How does an antibody hold a surface that is partly oily and partly charged? This site on a phosphoglycerate mutase/fructose-2,6-bisphosphatase from Actinomycetota sets methionine, alanine and valine on helices beside loops rich in acidic and polar groups. Covering nonpolar atoms is usually favorable, but taking a charge out of water has a cost unless something replaces the water.

The target sequence is: MNHNDGLIECDFGDWTGAALAELAVLPQWQEVQHSPSTFRFPNGESFMQMQARMVGALEVLRAAHPGAVVVCFSHADPIKAAMAHAMGTHLDLFQRIMISPGSVSAIGYVQGWPPAVLMVNSTSEPLSGLRAP

The starting antibody Fv is: VH: QVQLVQSGAEVKKPGASVKVSCKGSGYKFTFFFIHWVRQAPGQRLEWIGEILPDVGYTKYNQKFKGRVTLTVDISASTAYMELSSLRSEDTAVYYCAREFGLLPRLIWGQGTLVTVSS VL: DVVMTQSPLSLPVTPGEPASISCRSSQSLLTASGRLPLNWYLQKPGQSPQLLIYGASRRASGVPDRFSGSGSGTDFTLKISRVEAEDVGVYYCMQALQYPLTFGQGTKVEIK

All the structures and outcomes here are predicted by a model, and none comes from an experiment. Residues are numbered sequentially along each chain, and each candidate is built from, and compared with, the best design so far.

What does light-chain R35T do in CDR-L1? It ranks far lower. The arginine lies against target D11, whereas the threonine variant cannot be placed reliably on the target. Threonine is short and neutral, so the loss of reach or positive charge beside an acidic loop is a plausible cause.

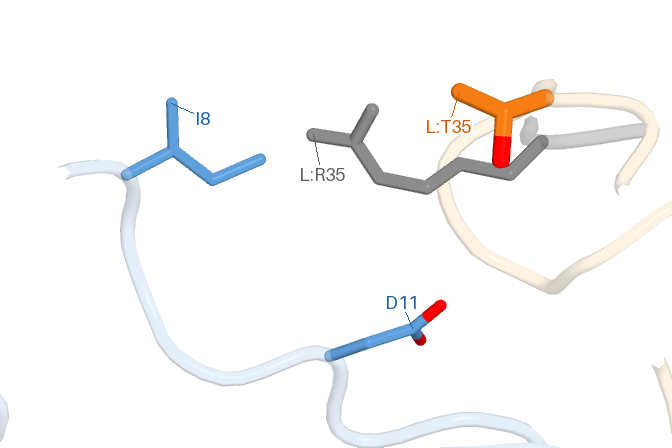
Light-chain R35T is laid onto the earlier pose near target I8 and D11, with the old side chain gray, the new one orange and target residues blue. Dashes in these pictures mark polar contacts in a single prediction; the discussion ignores those that don't recur across predictions.

How does heavy-chain F31Y fare in CDR-H1? It comes out ahead in the prediction and is carried forward. Tyrosine keeps the aromatic ring, adds a hydroxyl and meets the same target residues: V55, E59 and H85. Elsewhere, the backbones of heavy-chain L102 and L103 gain hydrogen bonds to target D5. The local contacts do not explain the gain, which may reflect a small shift in how the antibody sits.

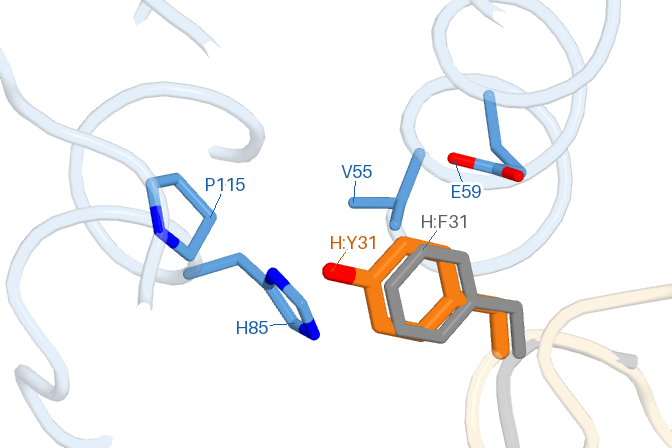
Heavy-chain F31Y is shown with target V55, E59, H85 and P115.

What happens when heavy-chain D54K reverses a charge in CDR-H2? The modelled interface deteriorates sharply. Aspartate forms a hydrogen bond with target H85, and with lysine no dependable binding arrangement emerges. Lysine is longer and its charged tip cannot accept a hydrogen bond, which probably makes it a poor partner for this histidine.

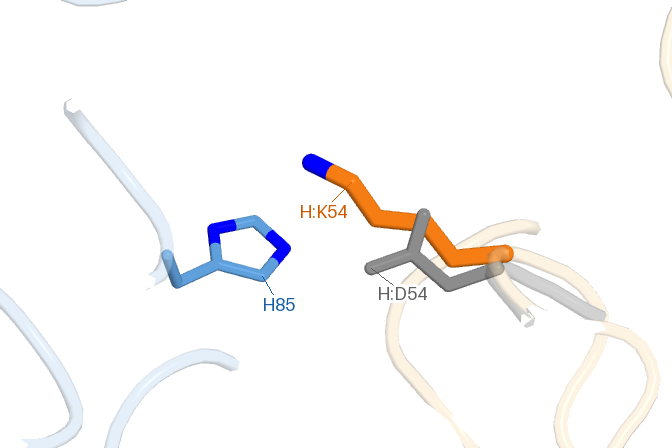
Heavy-chain D54K is overlaid on the earlier pose beside target H85.

Where does light-chain S33N, in CDR-L1, leave the design? It comes out behind in the prediction. Both serine and asparagine hydrogen-bond to target D11, but the backbone bonds from heavy-chain L102 and L103 to target D5 disappear. The larger amide may keep its local partner only by nudging the rest of the interface.

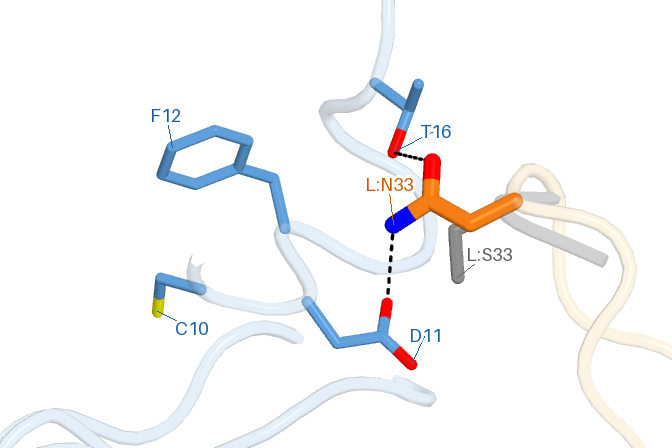
Light-chain S33N appears with target C10, D11, F12 and T16.

What is the effect of heavy-chain F33T in CDR-H1? It is expected to reduce affinity greatly. Phenylalanine rests against Q49 and A52 on a target helix, while the threonine candidate's position on the target is uncertain. A small, branched side chain probably cannot cover the surface that the ring does.

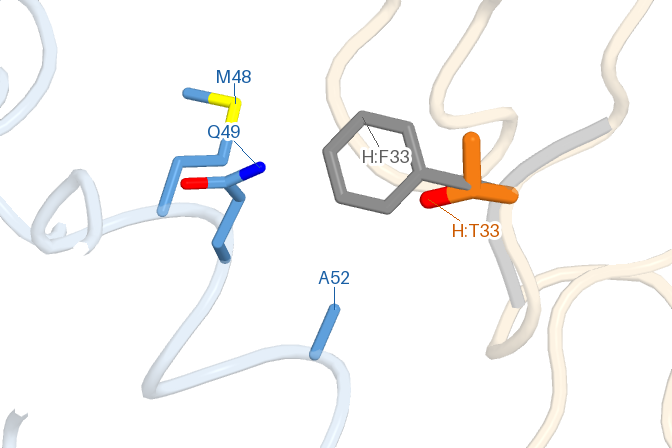
Heavy-chain F33T is superimposed on the earlier pose with target M48, Q49 and A52.

And what about its neighbor, with heavy-chain F32L? This candidate also ranks far lower. Phenylalanine lies over target G56, and the leucine version yields no trustworthy complex. Glycine leaves an open patch on a helix that a flat ring can cover closely. Since leucine is hydrophobic too, shape seems to matter here beyond simple oiliness.

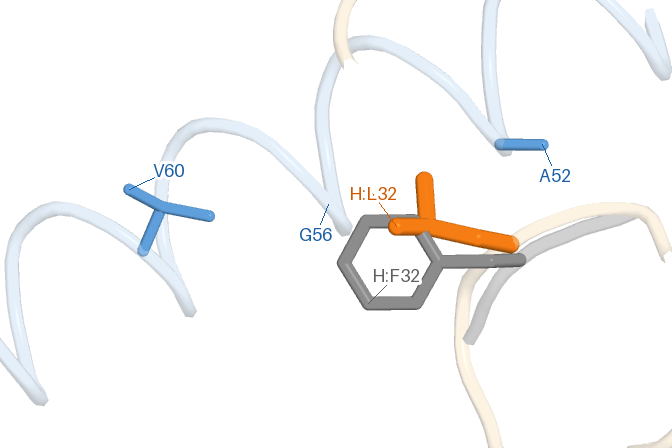
Heavy-chain F32L is laid onto the earlier pose near target A52, G56 and V60.

How does CDR-H3 respond to heavy-chain L102H? The ranking is essentially unchanged, and leucine stays. Leucine touches target D5, I8, E45 and R53, with its own backbone bonded to D5. Histidine gives up the E45 contact, keeps the other neighbors and hydrogen-bonds to both the side chain and backbone of D5. The polar gains may roughly offset the losses.

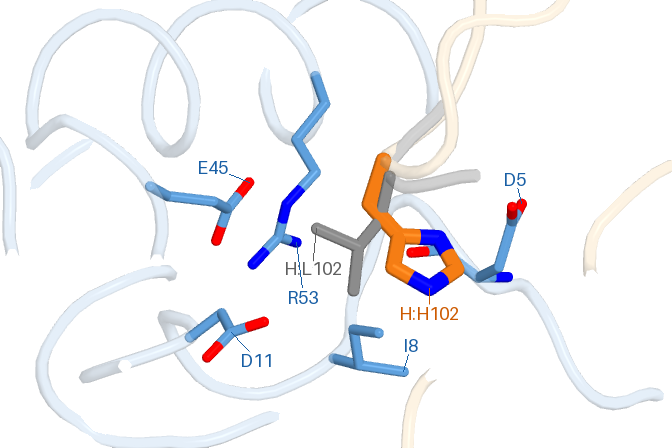
Heavy-chain L102H is shown among target D5, I8, D11, E45 and R53.

What follows from heavy-chain R105W in the same loop? The candidate falls far behind in the prediction. Arginine makes a salt bridge with target D5, and with tryptophan the model cannot settle on a docking. A bulky neutral ring is presumably no replacement for that charge pairing.

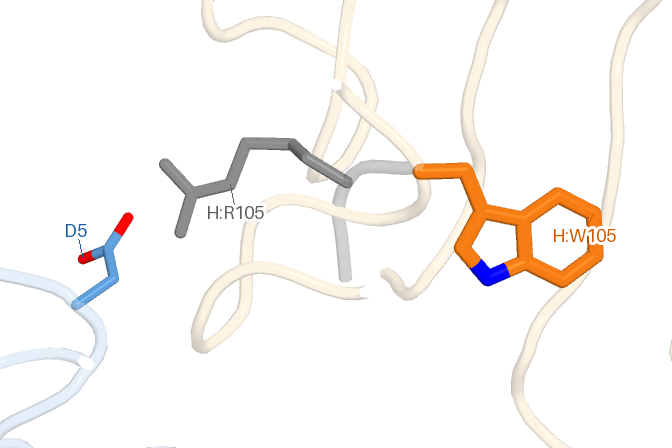
Heavy-chain R105W appears beside target D5.

What does heavy-chain Y57Q change in CDR-H2? A large drop in affinity is predicted. Tyrosine leans against target M48, but the glutamine variant has no well-defined placement. Methionine associates readily with aromatic rings, and a flexible polar amide likely offers it a poorer surface.

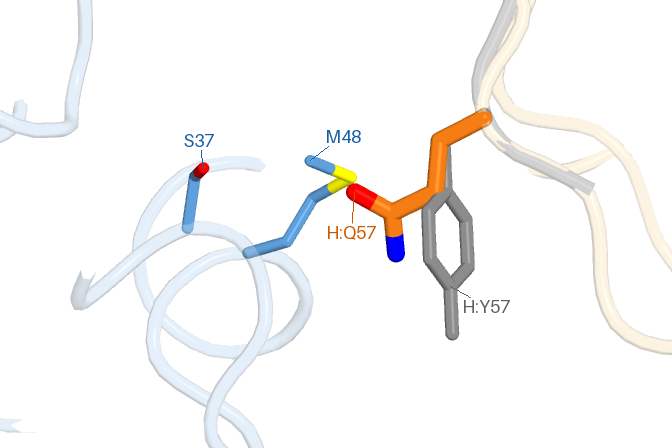
Heavy-chain Y57Q is overlaid on the earlier pose with target S37 and M48.

What comes of adding a methyl group to CDR-H3 through heavy-chain G101A? The modelled interface deteriorates. Glycine only grazes target D5 and R53, and alanine makes no lasting contact. Target D5 gains a salt bridge with light-chain R58, but loses the one with heavy-chain R105, along with its bonds to the heavy-chain L102 and L103 backbones. Glycine may permit a loop shape that alanine disturbs.

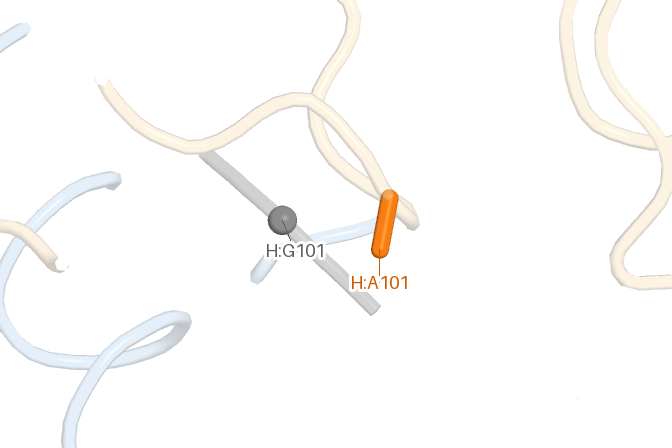
Heavy-chain G101A is shown with the old binder laid onto the new pose.

Back in CDR-L1, how does light-chain R35G compare? It ranks far lower. In the best design so far, the arginine both lies against target D11 and forms a salt bridge with it. Glycine has no side chain to do either and may also loosen the loop, and the predicted complex becomes unreliable.

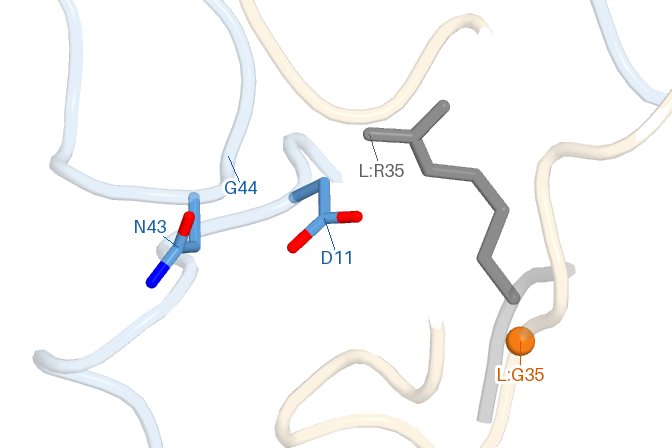
Light-chain R35G is superimposed on the earlier pose near target D11, N43 and G44.

What if that position carries an amide, as in light-chain R35N? This too is expected to reduce affinity greatly. The arginine's pairing with target D11 is removed, and no convincing arrangement replaces it. Threonine, glycine and asparagine all lack arginine's length and charge, so polarity alone seems insufficient, though these candidates cannot separate the two properties.

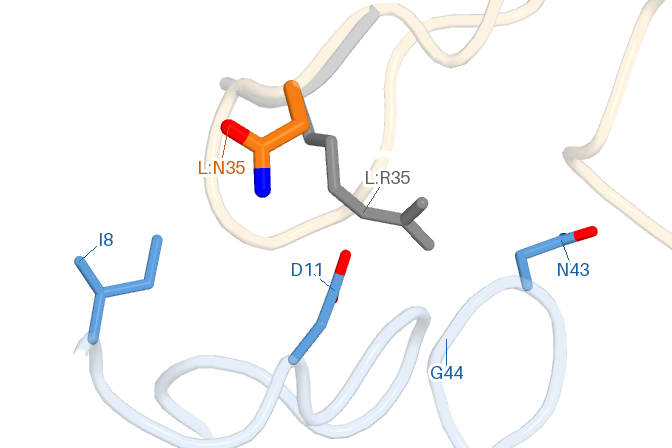
Light-chain R35N is laid onto the earlier pose with target I8, D11, N43 and G44.

How does heavy-chain L103Y play out in CDR-H3? It ranks higher and joins heavy-chain F31Y in the best design so far. Leucine reaches target D5 through a backbone hydrogen bond, whereas tyrosine rests against that residue. The backbone bond from heavy-chain L102 to D5 is lost as well. The ring's broader surface may more than compensate, which suggests that those bonds alone do not decide the ranking.

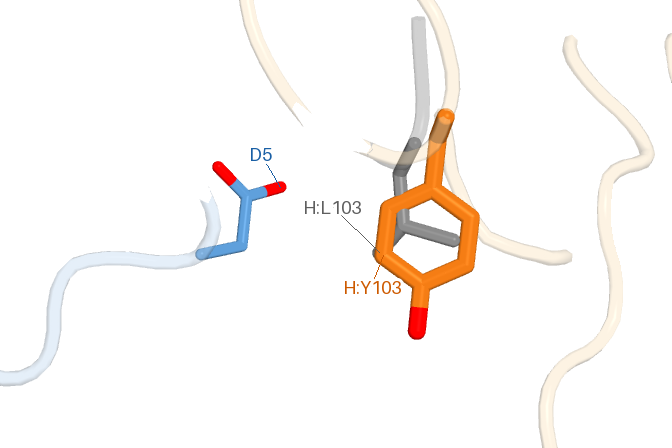
Heavy-chain L103Y is shown next to target D5.

What does light-chain P37Y do to CDR-L1? The modelled interface improves, and the substitution is kept. Proline has no consistent contact, while tyrosine touches target D11 and hydrogen-bonds to it. Light-chain S33 gains a hydrogen bond to target T16, light-chain R35 meets target I8, and heavy-chain L102 regains its backbone bond to target D5. In exchange, heavy-chain L52, F100 and L102 lose contact with target A52, V60 and E45, respectively. Tyrosine's reach and hydroxyl probably draw the antibody into a closer fit with the acidic loop.

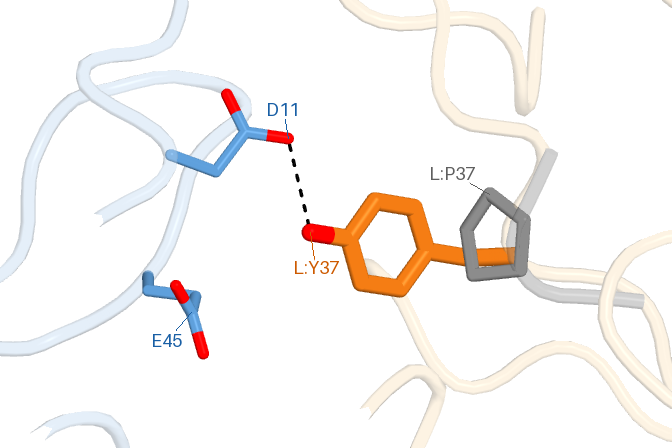
Light-chain P37Y appears with target D11 and E45.

Where does light-chain A32S, also in CDR-L1, land? It comes out about level in the prediction, so alanine remains. Alanine brushes target G13 and T16, and serine is similarly peripheral while also skimming D14. The added hydroxyl appears to find no firm partner.

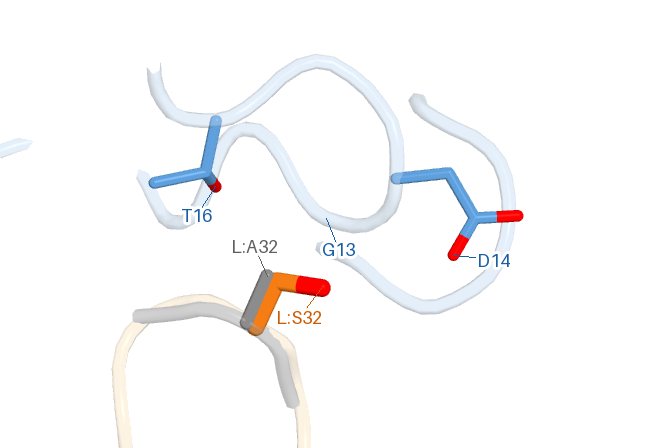
Light-chain A32S is shown near target G13, D14 and T16.

The best design overall combines heavy-chain F31Y, heavy-chain L103Y and light-chain P37Y. It ranks far higher than the start, and its interface is predicted with confidence.

Its sequence is: VH: QVQLVQSGAEVKKPGASVKVSCKGSGYKFTYFFIHWVRQAPGQRLEWIGEILPDVGYTKYNQKFKGRVTLTVDISASTAYMELSSLRSEDTAVYYCAREFGLYPRLIWGQGTLVTVSS VL: DVVMTQSPLSLPVTPGEPASISCRSSQSLLTASGRLYLNWYLQKPGQSPQLLIYGASRRASGVPDRFSGSGSGTDFTLKISRVEAEDVGVYYCMQALQYPLTFGQGTKVEIK

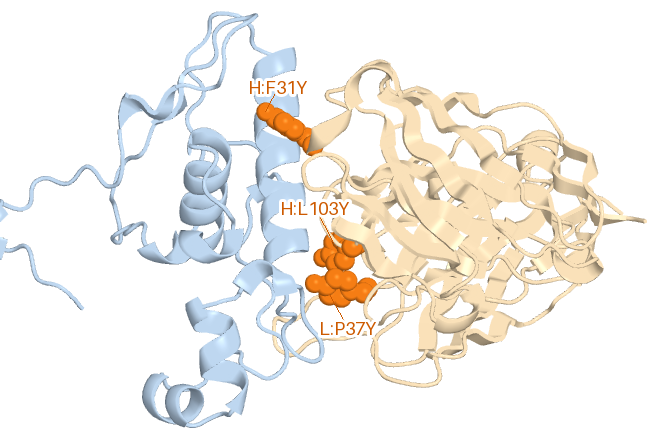
The final complex has the target in pale blue and the binder in pale orange, with side chains that differ from the start as orange spheres.

On the target's helices, the predictions favor aromatic rings: heavy-chain Y31 against target V55, E59 and H85, heavy-chain F32 over target G56, and heavy-chain F33 and Y57 around target M48. Heavy-chain D54 adds a short, acidic hydrogen-bond partner for target H85.

Around the acidic residues, they favor long positive side chains and well-placed hydroxyls. Heavy-chain R105 pairs with target D5, supported by leucine or histidine at heavy-chain 102. Tyrosine is preferred at heavy-chain 103, although its D5 contact is not evident in the final complex. Light-chain T31, S33 and Y37 hydrogen-bond to target D11. Light-chain R35 lies across that same aspartate and now forms its salt bridge with target E45, despite the like charge of target R53 nearby. Light-chain L97, Q98 and Y99 contribute bonds to target R40, N43 and Q49, but their alternatives are untested.

The changes to avoid, according to the predictions, are trading the helix-facing rings for smaller nonaromatic groups, removing either of those arginines, reversing the charge at heavy-chain 54, and adding bulk at heavy-chain G101 or light-chain S33.